Student: Which surface does this 74-residue minibinder cover on Streptococcus UreD, a urease accessory protein?

The target: MKKRDGYIDMRFAYRDGRTVAERIYREGNSRVSASIKDTGVVPVYFFIATGGGYVEGEDYLQTITLAEHSHAVITSQTPNYVYKCQRHIETTQETIIKVGKDATLEYYLDEVVPYETAHYMQDTKIELEEGASLILTDGITGGWSQAGDPFKYHKVGLKTSIKKAGKWLLNDFLVCEPEDDLMAELGYFEGRTNFNSVVIIDDKLTDEMVKTMQDMLDSLTTTCKYGLTKINGGVVLRVLGDTYHDNRHLVWAFINFYREAFKHFDPINLRKLDMKVK

The starting binder: MEKRLTYRFRDGSKLIIEVYDDRVDVTVYFDEDDSMTATYSADQVSRDPESLKRFFTKRYLGLSPRDIIEEEVR

The predicted pose of the binder on its target:
């Protein structure tokens, strides 16, 4: 038996033209709240860490299942604040996601905000059935330190694994160890402090649609570095910037464009608050 | 195509990096018939073979160059 410091199990089903949560289980330091929507067709849920962040050595689990044709939005109420790890005991989060045939998950993870000495590993495992689609965000800030300098955490890993019908689509290992890594190099921060990513998996994406997304990004006024990568079955946007505000501007312009222009989803406002640290 | 870099790892996986004037194509085989692909525009990545090897080995396999058992450059 493995004890978790926080656990959420969410299961969604499609009934009578709308998605309903058949199971909302939460345990330990994890909670879930719902956003009320006028139509109620696509529910929005917020994950909550009751302590306001993750403490050294804590272990978190989320299991999320969307049945065929269901469509849900899941996000967090706050960024993931990961506190100091003075005893060198790793803090962890595992998320296991199954998206059924022709179902859609929008999983908007807020950034990890690692405090000085933090040591955190995040592992997100996603299995998609045929016709399933996904919008997934992730990110990490430069972190908090007493002196205000970035990169004072020990280690942060963001691992994302995506399979569709048993075949790999993406295996992404972003592991940052500022004391050992060349943080300015390609694939790290390249002189910036903040990283965000958006993964879109969608069987209907064409090369023309990807070009249109690239053109939209290139039309934005931004100081961020960004790149749009075509992968099998989808695209990945990666953004590097100086502040979380700069990165979020680009990320949400991209997500809203995709949602509106290609999916015709209703507008969404998650009412994200400013971070309590920079 | 300017270069094709092929790396085989002790865990059985294979990494192929194909460098073109305008892009870099990356393929990772987890099994014979199970692979992922990614296409980077030329302005997003280094064209240096050693940098590409280090970056994609870590990024897409979670491995070190020390885990390479065979490499080929064409």
């Amino acid at each position: 038996m493995k004890k978790r410091d926080g656990y959420i199990d969410m299961r969604f089903a499609y009934r009578d033209g709308r998605t309903v949560a058949e199971r909302i289980y939460r345990e330990g330091n994890s909670r879930v709240s719902a956003s009320i929507k006028d139509t109620g067709v696509v529910p929005v849920y917020f994950f909550i860490a009751t302590g306001g962040g993750y403490v050294e050595g804590e272990d978190y689990l989320q299991t999320i299942t969307l049945a065929e044709h269901s469509h849900a939005v899941i996000t967090s109420q706050t960024p993931n604040y990961v506190y100091k790890c003075q005893r060198h005991i790793e803090t962890t989060q595992e998320t296991i996601i199954k998206v059924g045939k022709d179902a859609t998950l929008e999983y908007y993870l807020d950034e990890v905000v690692p405090y000085e000495t933090a040591h955190y590993m995040q592992d997100t495992k996603i299995e998609l059935e045929e016709g399933a689609s996904l919008i997934l965000t992730d990110g990490i800030t430069g972190g908090w330190s007493q002196a205000g300098d970035p990169f004072k955490y020990h280690k942060v890993g963001l691992k994302t694994s995506i399979k569709k019908a048993g075949k790999w689509l993406l295996n992404d290992f972003l592991v940052c160890e500022p004391e050992d890594d060349l943080m300015a190099e390609l694939g790290y921060f390249e002189g910036r402090t903040n990283f965000n990513s958006v993964v879109i998996i969608d069987d209907k994406l064409t090369d023309e649609m990807v070009k249109t997304m690239q053109d939209m990004l290139d039309s934005l006024t931004t100081t961020c570095k960004y790149g749009l990568t075509k992968i099998n079955g989808g695209v990945v946007l990666r953004v590097l910037g100086d502040t979380y505000h700069d990165n979020r501007h680009l990320v949400w312009a991209f997500i809203n464009f995709y949602r509106e222009a290609f999916k015709h989803f209703d507008p969404i406002n998650l009412r994200k608050l400013d971070m309590k640290v920079k | 195509m300017e270069k094709r870099l092929t790396y085989r790892f002790r865990d059985g996986s294979k990494l192929i990096i194909e460098v073109y004037d305008d892009r870099v194509d990356v393929t990772v085989y987890f099994d014979e018939d199970d692979s992922m692909t990614a296409t980077y525009s030329a302005d997003q990545v280094s064209r240096d073979p050693e940098s590409l090897k280090r970056f994609f080995t870590k990024r897409y396999l979670g491995l070190s160059p020390r885990d390479i058992i065979e490499e080929e450059v064409r």

Tutor: Mainly the target's strands at Lys167 to Val175 and Gly227 to Lys230, plus Arg238 and the loop around Glu185. Every residue we mention numbered above 74 is the target's; the rest are the binder's. All structures and outcomes here are computed, not measured.

Student: Take methionine in place of Phe55, which rests on Gly187, and phenylalanine in place of Arg59, which salt-bridges Asp172 and pairs backbones with Phe173. Is predicted binding better or worse than at the start?

Tutor: Far worse, with no reliable docking. Losing the salt bridge may matter, but either edit could be responsible. The start remains the incumbent, our best so far.

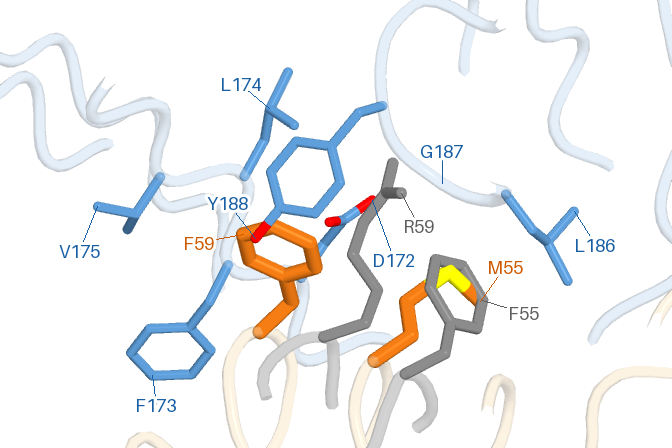
Phenylalanine in place of Arg59 and methionine in place of Phe55, overlaid on the earlier pose near Asp172 and Gly187, with old side chains gray, new ones orange and target residues blue. Only one of the repeated predictions is pictured each time, with dashes for its possible hydrogen bonds; the discussion ignores those that don't recur across predictions.

Student: Asp33's backbone hydrogen-bonds to Lys167. Does glutamate in place of Asp33, with histidine in place of Arg59, Asp172's partner, favour binding?

Tutor: The pair strongly disfavours predicted binding, and no convincing complex emerges. Histidine, shorter and mostly neutral, probably serves Asp172 poorly, though the edits aren't separated.

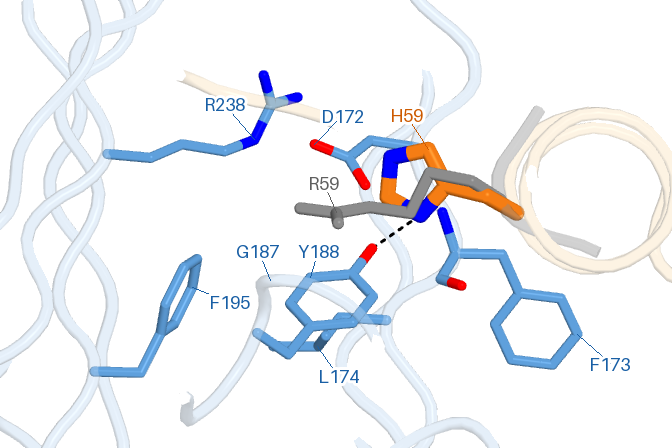
Histidine in place of Arg59, near Asp172, Phe173 and Arg238.

Student: Gln44 lies against Gly227, and Arg54 salt-bridges Glu185. Is threonine in place of Gln44, with glutamine in place of Arg54, a predicted improvement?

Tutor: Yes, and it becomes the incumbent. Thr44 only grazes Tyr226 and Gly227, Gln54 brushes Leu182, and Lys58 loses a hydrogen bond to Val175's backbone. These contacts don't explain the gain.

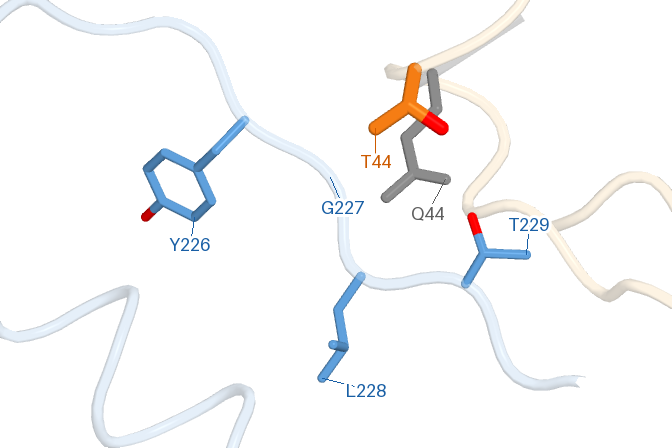
Threonine in place of Gln44, near Tyr226 and Gly227.

Student: Asp34 contacts Lys167 and hydrogen-bonds to Trp168's backbone; Tyr60 touches Asp172 and hydrogen-bonds to Asn171 and Arg238. Is lysine in place of Asp34, with phenylalanine in place of Tyr60, better or worse?

Tutor: Far worse in the prediction, with placement uncertain. Lysine may repel Lys167, and phenylalanine's ring has no polar group; either could hurt.

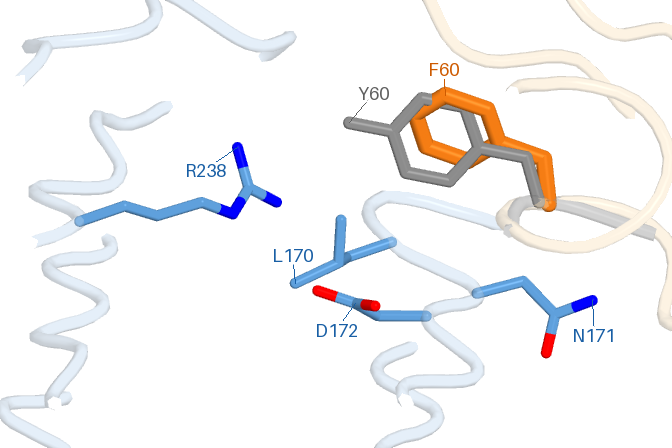
Phenylalanine in place of Tyr60, overlaid on the earlier pose near Asn171, Asp172 and Arg238.

Student: Gln54 brushes Leu182, and Lys58 leans on Val175. Does arginine in place of both favour binding?

Tutor: It favours computed binding, and both edits carry forward. Arg54 regains Glu185, while Arg58 contacts Val175 and Leu182 and salt-bridges Asp180. Long, positive side chains appear to suit this acidic loop.

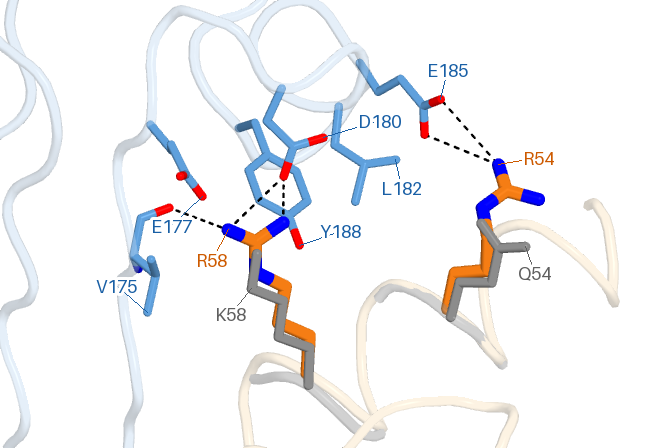
Arginine in place of Gln54 and Lys58, near Val175, Asp180 and Glu185.

Student: Phe30 sits against Trp168 and Asn171, Asp34 against Lys167 and Trp168. Is tyrosine in place of Phe30, with glutamine in place of Asp34, expected to improve on the incumbent?

Tutor: No, it's a step backward. Tyr30 hydrogen-bonds to Asn171, and Gln34 to Trp168 and Gly166's backbone. But position 34 lets go of Lys167, and the bonds from Thr37 to Asn232 and Tyr60 to Asn171 disappear, perhaps outweighing the additions.

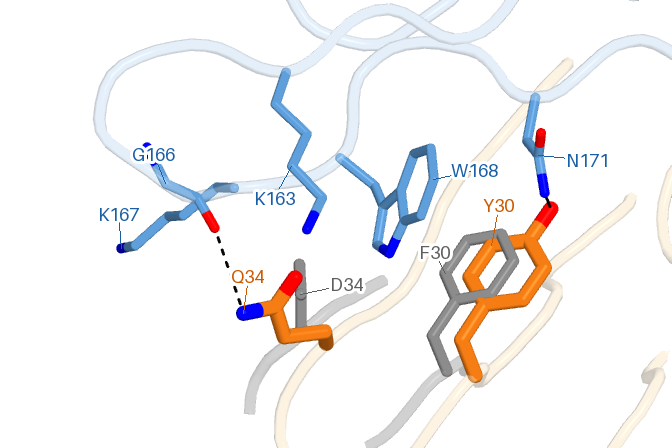
Glutamine in place of Asp34 and tyrosine in place of Phe30, near Gly166, Trp168 and Asn171.

Student: Arg59 now touches Leu174 and Arg238 as well as Asp172 and Phe173. Is isoleucine in place of Arg59, alone, better or worse?

Tutor: Predicted binding is far worse, with no settled pose. This isolates Arg59: its reach and charge toward Asp172 seem crucial, despite the positive Arg238 nearby.

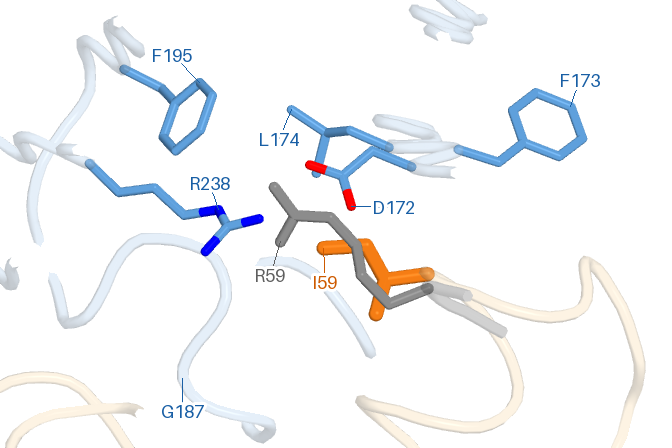
Isoleucine in place of Arg59, near Asp172, Leu174 and Arg238.

Student: In the incumbent, Asp33 only skims Lys167. Does glutamine in place of Asp33 favour binding or disfavour it?

Tutor: It disfavours modelled binding. Gln33's backbone hydrogen-bonds to Lys167, but Arg58 leaves Leu182, and Thr37's bond shifts off Asn232's backbone. A negative charge near Lys167 probably helps even without close contact.

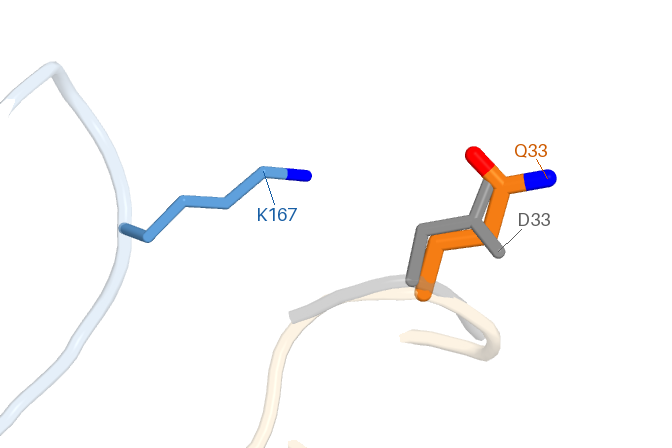
Glutamine in place of Asp33, near Lys167.

Student: Tyr60 still contacts Asn171, Asp172 and Arg238. Is histidine in place of Tyr60 a predicted improvement?

Tutor: Yes, this design becomes the incumbent. His60 keeps its backbone bond to Asn171 and adds a hydrogen bond to that residue's backbone. The Asp172 and Arg238 contacts go, as do Thr37's bond to Asn232 and Arg59's contact with Leu174. The smaller polar ring may fit this strand better.

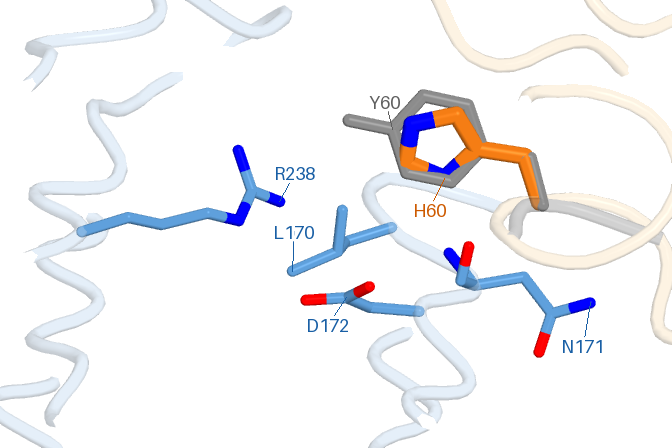
Histidine in place of Tyr60, near Asn171, Asp172 and Arg238.

Student: Tyr40 lies on Thr229 and Arg238, and Arg54 pairs with Glu185. Is methionine in place of Tyr40, with histidine in place of Arg54, better or worse?

Tutor: Far worse as modelled, without a trustworthy pose. Since an earlier design tolerates losing Arg54, suspicion falls on losing Tyr40's flat ring, though that isn't isolated.

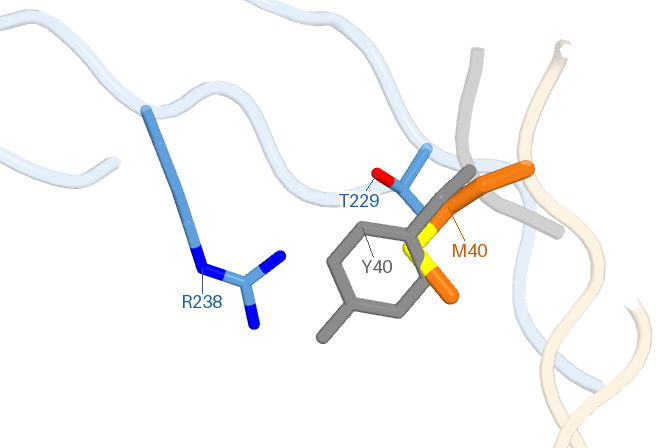
Methionine in place of Tyr40, near Thr229 and Arg238.

Student: Ala38 lightly touches Thr229, Lys230 and Ile231. Does isoleucine in place of Ala38 favour binding?

Tutor: It strongly disfavours predicted binding. Ile38 merely grazes Leu170, Thr229, Ile231 and Arg238, while Arg59 regains Leu174. The contacts don't explain such a drop; perhaps the bulk strains the neighbouring backbone pairing of Thr39 with Lys230.

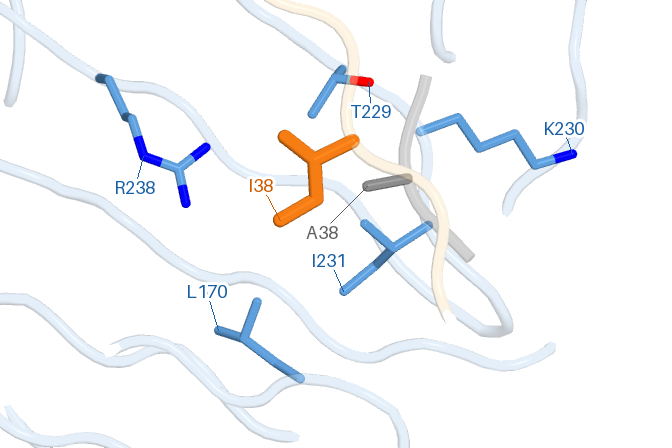
Isoleucine in place of Ala38, near Leu170, Thr229 and Ile231.

Student: Is glutamate in place of both Tyr40, against Thr229 and Arg238, and Arg59, paired with Asp172, an expected improvement?

Tutor: No, a large step backward, with no dependable docking. Glu59 would probably repel Asp172, and removing Tyr40's ring may compound that.

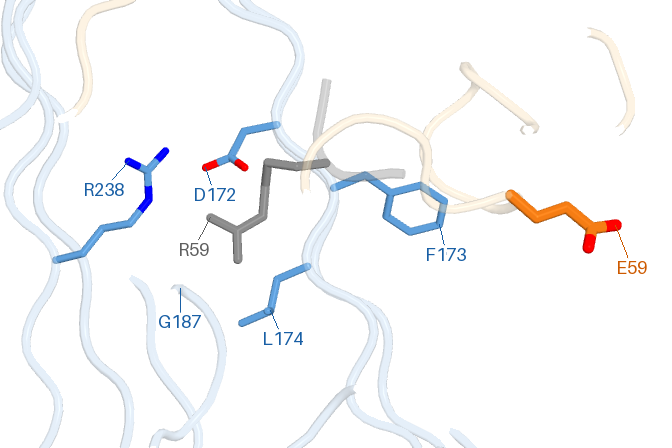
Glutamate in place of Arg59, overlaid on the earlier pose near Asp172 and Arg238.

Student: Arg54 bridges to Glu185, and Leu61 scarcely reaches Asn171. Is glutamine in place of Arg54, with phenylalanine in place of Leu61, better or worse?

Tutor: Computed binding is far worse, and no clear arrangement emerges. Gln54 appears in an earlier incumbent, so crowding by Phe61 is plausible but unproven.

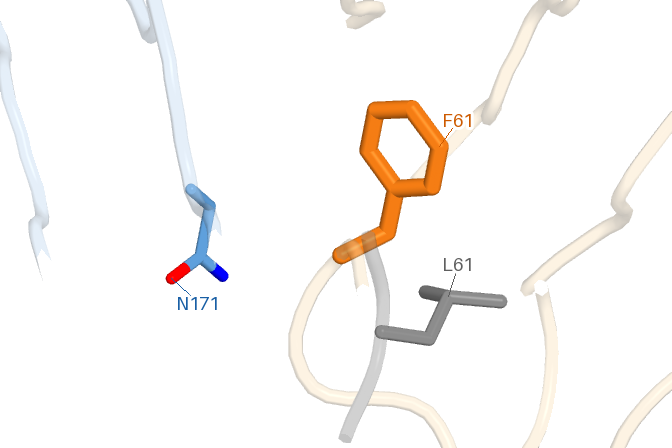
Phenylalanine in place of Leu61, near Asn171.

Student: Arg58 now touches Val175 and salt-bridges Glu177 and Asp180; Ile69 has no lasting target contact. Does lysine in place of Arg58, with valine in place of Ile69, favour binding or disfavour it?

Tutor: Neither, it seems; predicted binding is about equal, so the incumbent stays. Lys58 keeps only Val175, suggesting those salt bridges are dispensable.

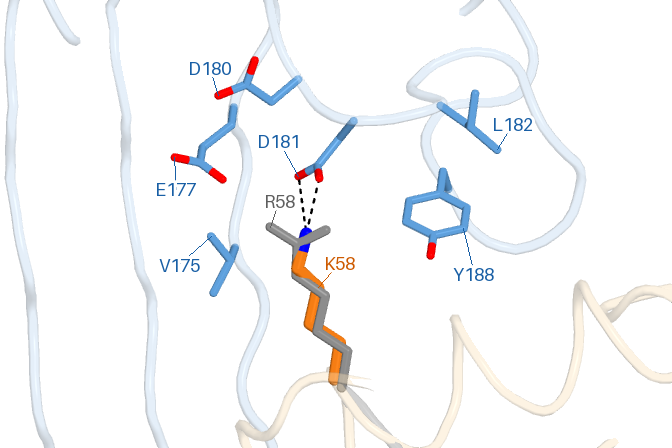
Lysine in place of Arg58, near Val175, Glu177 and Asp180.

Student: Which design is best overall?

Tutor: The one carrying Thr44, Arg58 and His60, with Arg54 restored. It is predicted to bind far better than the start, through a confidently modelled interface: MEKRLTYRFRDGSKLIIEVYDDRVDVTVYFDEDDSMTATYSADTVSRDPESLKRFFTRRHLGLSPRDIIEEEVR

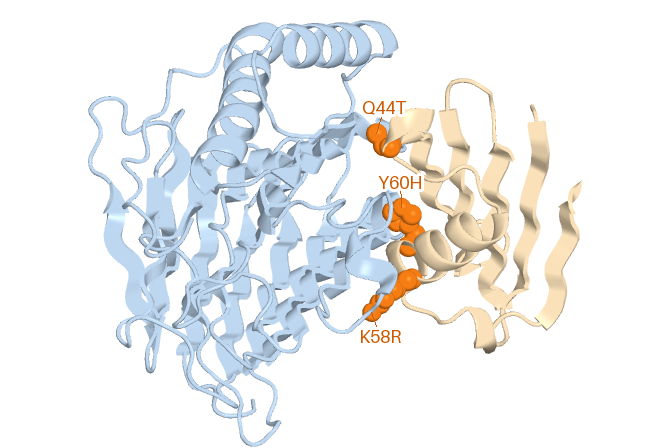
The final complex, with the target pale blue, the binder pale orange and side chains that differ from the start as orange spheres.

Student: So what does this target want from a binder?

Tutor: The predictions favour arginine at binder position 59 for Asp172, histidine at 60 for Asn171, and a small residue at 38. Less certainly, they favour aspartates at 33 and 34 near Lys167, an aromatic ring at 40 against Thr229 and Arg238, and positive residues at 54 and 58 facing the acidic loop. The best design also keeps Phe30 on Trp168, Met36 on Leu170, Phe55 on Gly187 and Tyr188, and Thr39's backbone paired with Lys230. The predictions argue against replacing Arg59, putting a bulky branched residue at 38 or neutralising Asp33, and, from paired edits only, against lysine at 34 or phenylalanine at 61.